Fitting a minibinder to L-ectoine synthase

This site on L-ectoine synthase mixes tyrosine rings with charged side chains, many of them arginines, across strands and loops. A binder has to displace water from such a surface and make up for it with contacts of its own. Here, substitutions were tried in a helical minibinder of 87 residues, each step building on the best design so far. All structures and binding effects were computed, not measured in a laboratory.

Target sequence: MIFRDIADILHTERDVHHEYYRSTRLLLAEDGAGVGLTDTTLNPGTKAAYGYPDRTEIAYCLSGAATAVDLETGEEHAVGPGVLWVAPPGSRFTLAVTEPTRLICVFDPPIEGTGDRRTGPVRR

Starting binder sequence: GLTEEQKREIKREVVRLAKELGKNASDEDLDKLYDELVEKALEYGVDSRERAEDIANKLVSYIEMALLMGMDYVVYIEDLADIVINE

In silico complex, binder last:
Amino acid sequence: MIFRDIADILHTERDVHHEYYRSTRLLLAEDGAGVGLTDTTLNPGTKAAYGYPDRTEIAYCLSGAATAVDLETGEEHAVGPGVLWVAPPGSRFTLAVTEPTRLICVFDPPIEGTGDRRTGPVRR
Amino acid sequence: GLTEEQKREIKREVVRLAKELGKNASDEDLDKLYDELVEKALEYGVDSRERAEDIANKLVSYIEMALLMGMDYVVYIEDLADIVINE
């Protein structure tokens, strides 16, 4: 049985900070749970492209507001509390974030740790 | 603003420079990319250093985010460039 409290991983290498988001990596490939899982908050005012060529991402919105655009179809979807999406491998979509948007993200196969990757913002 | 031709030229150069870094870009590689992107944006007609720096910062920030998420930014770099340049 794996038991992990988010309070124990804050301010560790599993607590990733970026200009666009904060992501706490509750499950990584090294944990052996068969999936990855993050608690991720997207920062408001951001717009970015997302997708993985080699894994499925399932995202479930706990709070916030964003607009998702599927770049293959052009379809637009509102993201808010209780909304889930599945991005199969090779998916291309954008998220335009208007409120801080908290997601539980699940990855199959699980994501790996980023090690000593720089985590500070790039200055303008 | 930028003309559509200028946007296409900047996008082409952004994609080329980002692809040269590959999947294992270091923080130092990203800092060098930032400097190169500022100079290329100015060369291709971006009308202020401030706007050129904004473009470069957003693109390098996208690449950094992708590396932190384990995304292959090379696959999505054209989509990223379209977002930033058309802002």

Step 1. For binding to the target, E to N at position 50 with L to F at position 68 was predicted to be harmful. Helix 3 lost a negative charge and gained an aromatic ring. Neither the starting design nor this variant could be placed reliably on the target, so contacts could not explain the result.

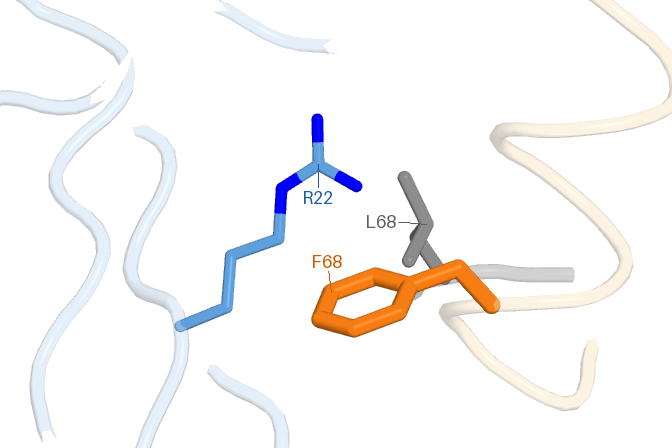
L to F at position 68 near target R22, with the old binder overlaid on the new pose, the old side chain gray, the new one orange and target residues blue. The close-ups each come from a single predicted structure, whose polar contacts are dashed; some don't hold up in repeat predictions, and the text doesn't count them.

Step 2. With D to Q at position 54 and L to F at position 68, the binder was expected to bind less tightly. Again, an acid in helix 3 became a neutral amide and a leucine grew bulkier. The binding geometry stayed uncertain.

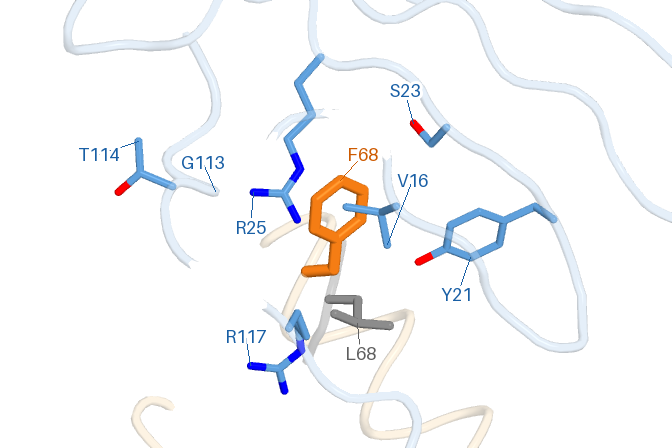
L to F at position 68, with target V16, Y21, R25 and R117.

Step 3. As for V to T at position 60 and Y to I at position 62, the prediction was looser binding. Helix 3 gained a hydroxyl at one position and lost a phenol ring at the other, with no dependable interface to show which mattered.

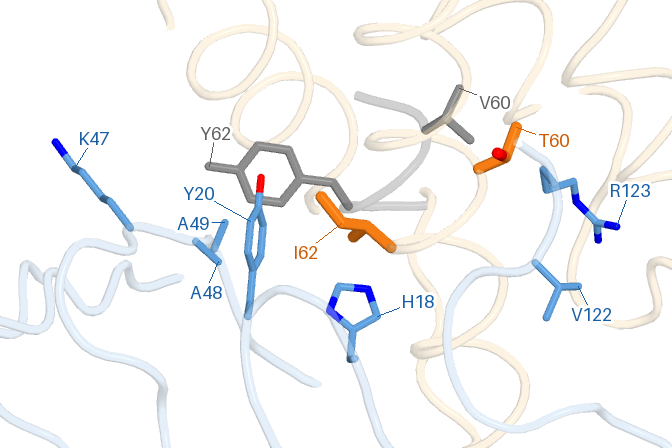
V to T at position 60 and Y to I at position 62, with target Y20, K47 and V122.

Step 4. The complex bearing Y to V at position 76 and D to Q at position 79 was modelled as looser than the starting one. Helix 4 gave up a ring and a charge, but what either had touched was unclear.

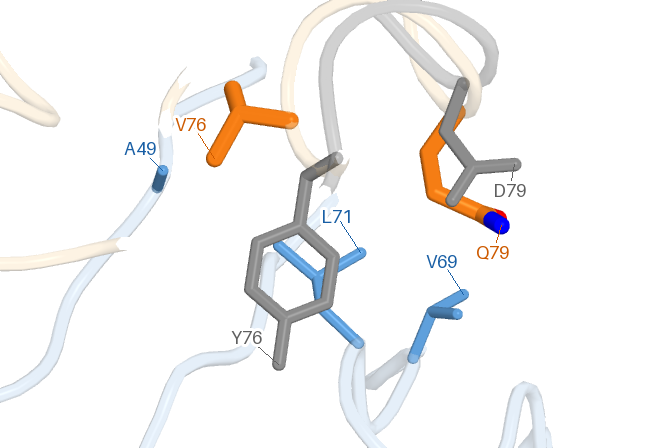
Overlay of Y to V at position 76 and D to Q at position 79, with target A49, V69 and L71.

Step 5. Following E to L at position 50 and Y to E at position 76, predicted affinity decreased. In effect, a negative charge moved from helix 3 to helix 4, and the binder still had no settled orientation.

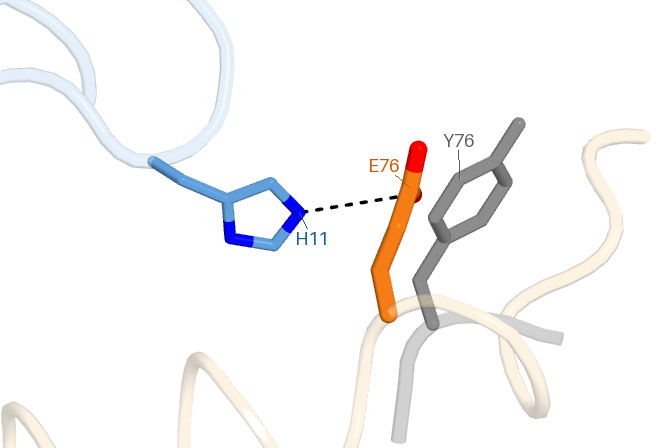
Overlay of Y to E at position 76, with target H11.

Step 6. Judged against the starting design, S to D at position 61 with M to E at position 71 diminished computed binding. Helix 3 and the following loop each gained an acid. Charges are costly to bury, though no trustworthy structure showed whether that happened here.

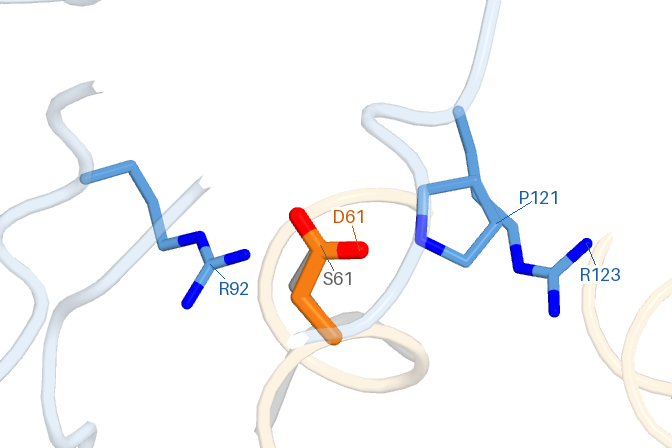
Overlay of S to D at position 61, with target R92, P121 and R123.

Step 7. E to R at position 53 with D to P at position 54 was predicted to harm binding. Proline lacks the backbone hydrogen that helices rely on and may have disturbed helix 3, but its effect could not be separated from the neighbouring charge reversal.

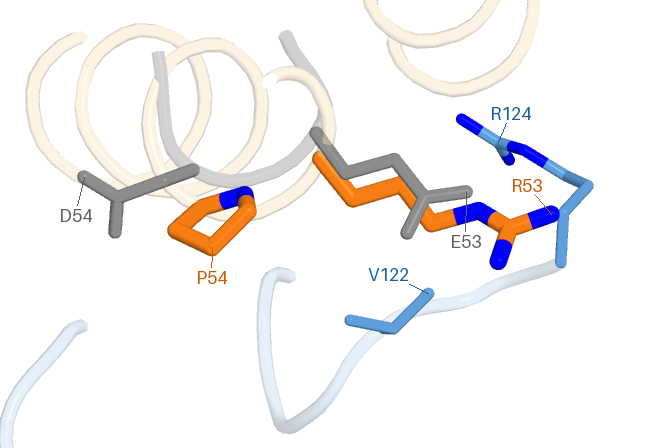
Overlay of E to R at position 53 and D to P at position 54, with target V122 and R124.

Step 8. With D to H at position 27 and L to F at position 68, the modelled binder held the target less tightly. This time the lost acid was in helix 2. Phenylalanine at 68 had now featured in three unfavourable pairs, which made it suspect, although it was never tested alone.

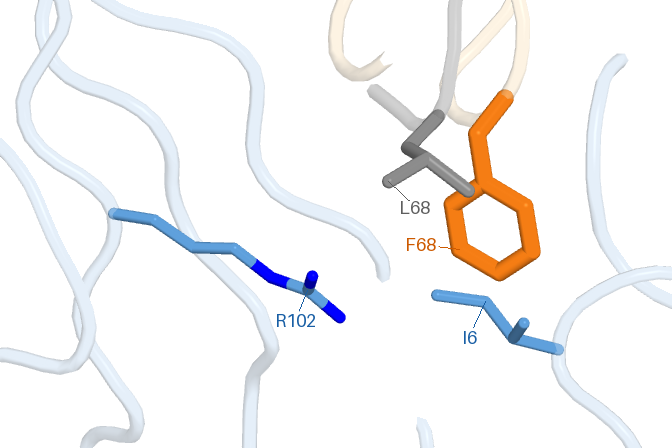
Overlay of L to F at position 68, with target I6 and R102.

Step 9. For D to T at position 27 and Y to F at position 62, computed binding was looser. Helix 2 lost a charge and helix 3 a hydroxyl, but the placement was too doubtful to identify partners for either.

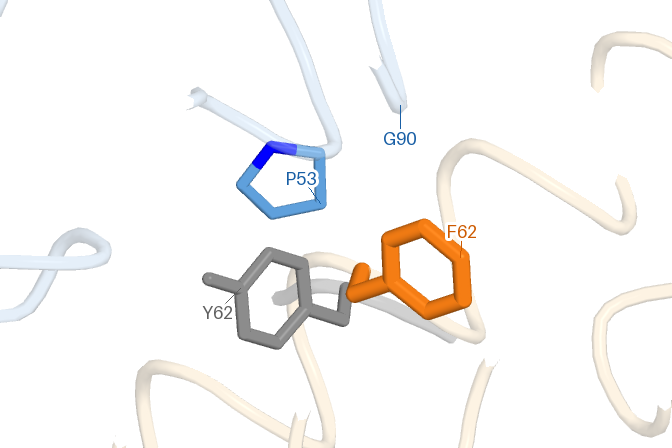
Overlay of Y to F at position 62, with target P53 and G90.

Step 10. The complex carrying Y to I at position 62 and L to M at position 80 was expected to be looser. Both substitutions reshaped largely nonpolar side chains, in helices 3 and 4 respectively. No reliable contacts accounted for the decline.

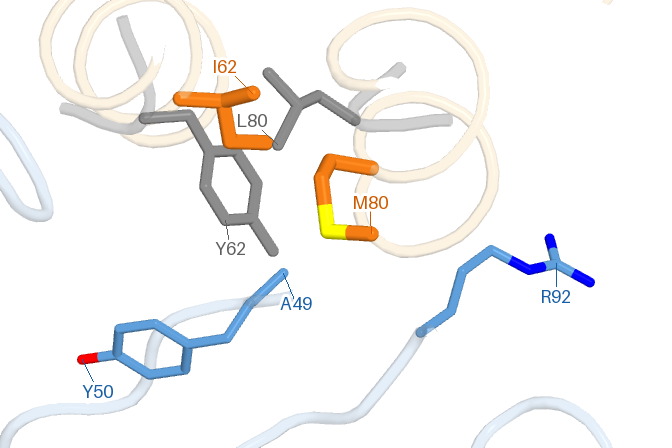
Overlay of Y to I at position 62 and L to M at position 80, with target A49, Y50 and R92.

Step 11. After D to Y at position 27 and Y to F at position 62, predicted affinity fell. The pose remained unresolved, although every pair replacing binder D27 or Y62 had now fared worse. The starting sequence was still the best design so far.

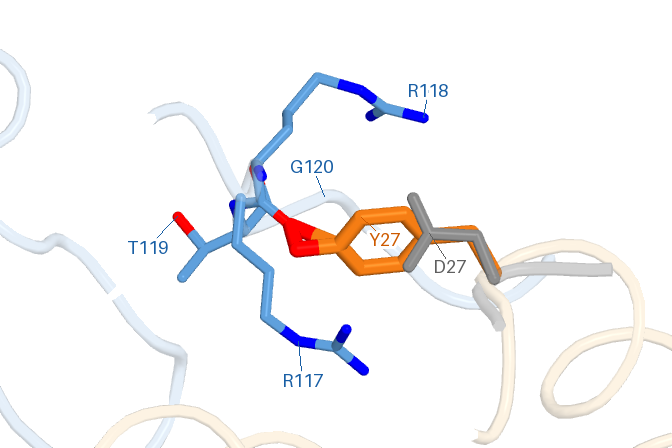
D to Y at position 27, with target R117, R118 and T119.

Step 12. Against the starting design, Y to H at position 44 with S to L at position 61 greatly improved predicted binding. A well-defined interface emerged. L61, in helix 3, lay against target H18, E19 and Y20 and made a backbone hydrogen bond to H18, while H44, in helix 2, made no persistent contact. Leucine probably covered the target's rings better than small, polar serine could, though an indirect contribution from H44 remained possible. Both substitutions were kept.

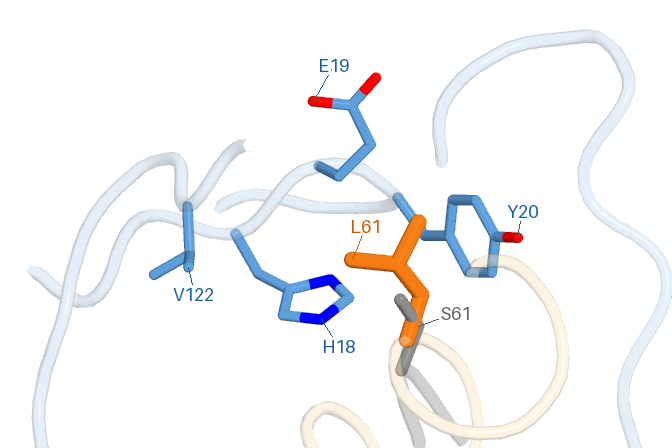
S to L at position 61, with target H18, E19 and Y20.

Step 13. L to G at position 68 with M to A at position 71 was predicted to be very harmful. L68, in helix 3, had nestled among target V16, H18, Y21 and R117, with a backbone hydrogen bond to R25. The loop residue M71 had covered target Y50, G51 and Y52. Trimming both left no credible pose, plausibly because so much nonpolar surface disappeared, and the pair was dropped.

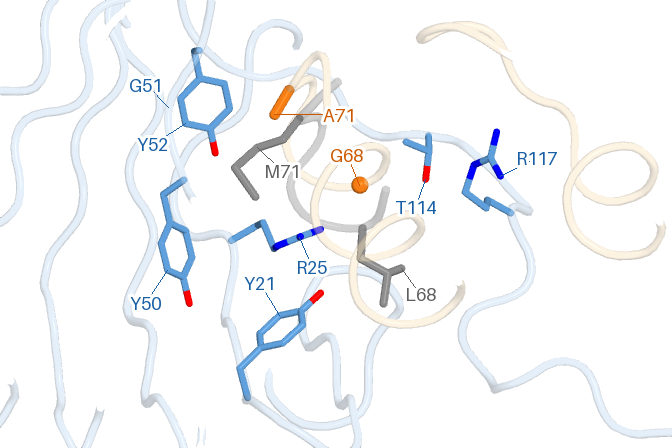
L to G at position 68 and M to A at position 71, with target Y21, R25, Y50 and Y52.

Step 14. With L to V at position 61 and E to M at position 64, the binder was expected to bind far less tightly. V61 kept the backbone hydrogen bond and touched target Y20 and P121, but no longer packed against H18 or E19. Binder E64 had rested on target H18, whereas M64 met R118, T119, G120 and V122. Elsewhere, binder D35 gained a salt bridge to target R124, and binder V60 and L68 reached target V122 and T119, respectively. However, L68 lost target Y21, and binder Y76 lost its hydrogen bond to target G51. Gains along the target's terminal loop apparently could not repay losses around its rings.

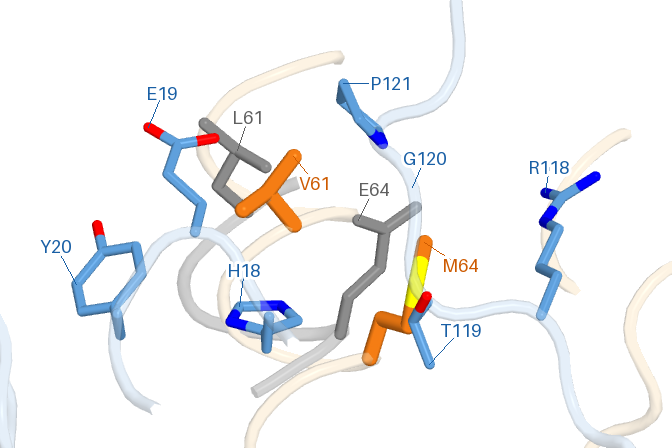
L to V at position 61 and E to M at position 64, with target H18, Y20, R118 and P121.

Step 15. As for Y to F at position 34 and E to D at position 64, the prediction was looser binding. F34, in helix 2, touched target R123, where Y34 had lacked a lasting partner. D64 retained target H18 and formed a salt bridge with R117, but binder D27 lost its hydrogen bond to the backbone of target R118. The shorter acid may have shifted that loop unfavourably. The step 12 design stayed in place.

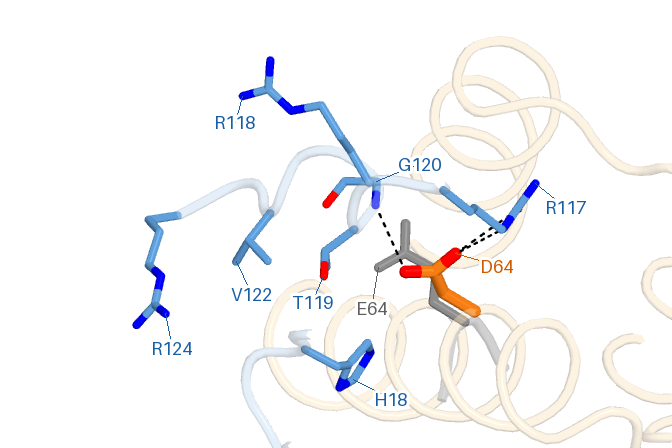
E to D at position 64, with target H18, R117 and R118.

Step 16. The complex bearing L to I at position 68 and Y to F at position 76 was modelled as far looser, with no dependable pose. Binder Y76 had lain against target A49, Y50, G51 and R92 and hydrogen-bonded to the G51 backbone. Phenylalanine lacks the hydroxyl for that bond, while isoleucine branches nearer the backbone and may have fitted poorly beside target H18 and Y21. Either could have been responsible.

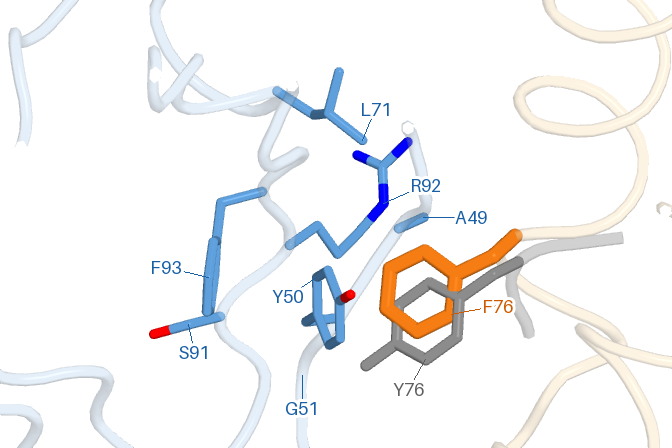
Y to F at position 76, with target A49, Y50, G51 and R92.

Step 17. Following A to S at position 25 and D to L at position 27, computed affinity dropped sharply. The binder's loop residue A25 had made a backbone hydrogen bond to target R117. D27 had formed a salt bridge with that arginine, while touching target R118 and hydrogen-bonding to its backbone. Leucine's side chain can make neither polar interaction, which may explain why the binder's placement became uncertain, though serine could also have contributed.

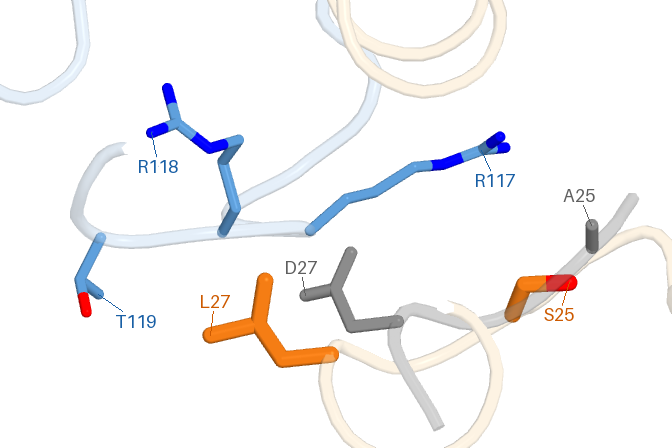
A to S at position 25 and D to L at position 27, with target R117, R118 and T119.

Step 18. Judged against the best design so far, still that of step 12, L to G at position 68 with M to D at position 69 greatly diminished predicted binding. M69, in helix 3, had sat against target Y21 and Y50, with a backbone hydrogen bond to Y52. No clear pose survived, probably because glycine removed the leucine's packing and aspartate put a charge on a nonpolar face.

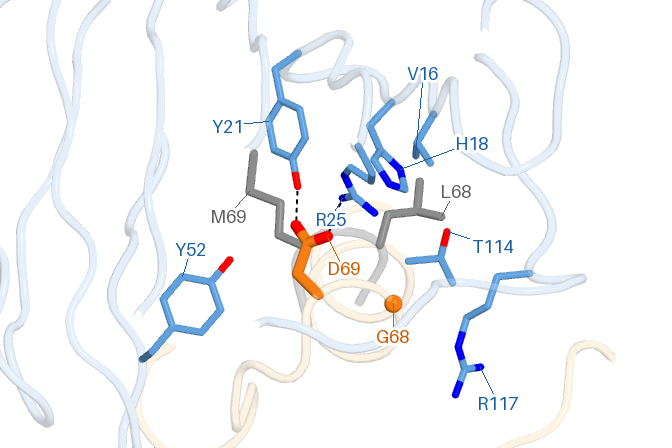
L to G at position 68 and M to D at position 69, with target V16, H18, Y21 and Y52.

Step 19. For binding to the target, E to K at position 9 with Y to V at position 76 was predicted to be highly beneficial. Position 9, in helix 1, had no regular target partner before or after. V76 kept target A49, Y50 and R92 but gave up G51, and binder V75 gained contact with target P53. The smaller side chain may have let helix 4 settle better, although K9 could have helped indirectly. Valine at 76 had been part of an unfavourable pair in step 4, so its value may depend on the surrounding sequence. Both substitutions were kept.

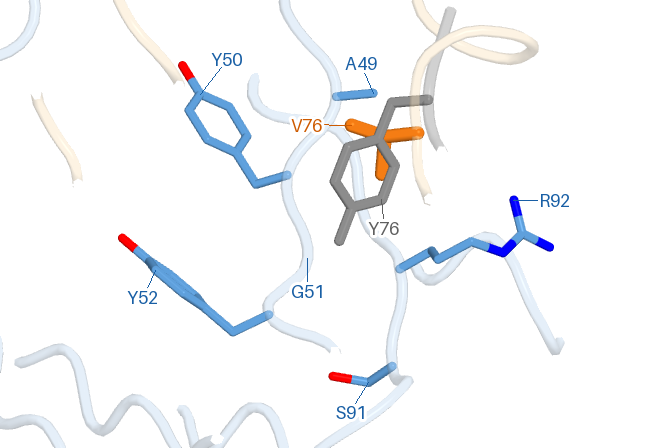
Y to V at position 76, with target A49, Y50, G51 and R92.

The best design overall came from step 19 and carried K9, H44, L61 and V76. It had a confidently modelled interface and far better predicted binding than the start.

Final binder sequence: GLTEEQKRKIKREVVRLAKELGKNASDEDLDKLYDELVEKALEHGVDSRERAEDIANKLVLYIEMALLMGMDYVVVIEDLADIVINE

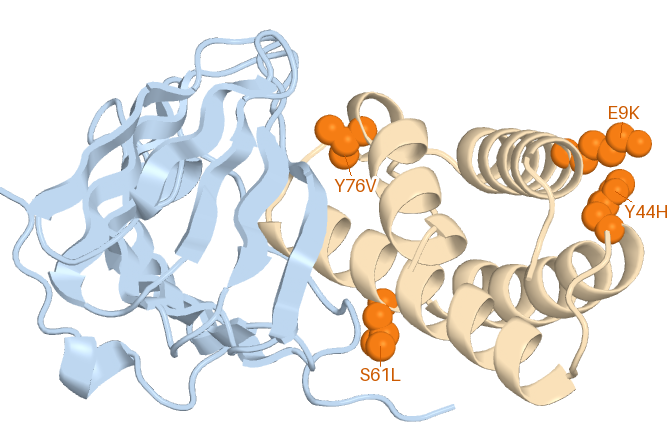
The final complex, with the target pale blue, the binder pale orange and side chains that differ from the start as orange spheres.

For this target, the predictions favored a nonpolar face on helix 3, with binder L61, M65, L68 and M69 covering the region around target H18, Y20, Y21 and Y50, and binder M71 extending to target Y52. Binder Y62 added packing and a hydrogen bond to the backbone of target K47. On helix 4, the aliphatic V75, V76, L80 and I83 lined the target stretch from K47 to P53.

Around this core, the favored design paired acids with target arginines: D27 with R117, D31 and E64 with R118 and R124, and D79 with R92. With the caveat that substitutions always came in pairs, the predictions argued against replacing leucine at binder positions 61 or 68, shrinking or charging the methionines at 69 and 71, and giving up D27, Y62 or E64. They also favored preserving the central packing over adding contacts at the rim.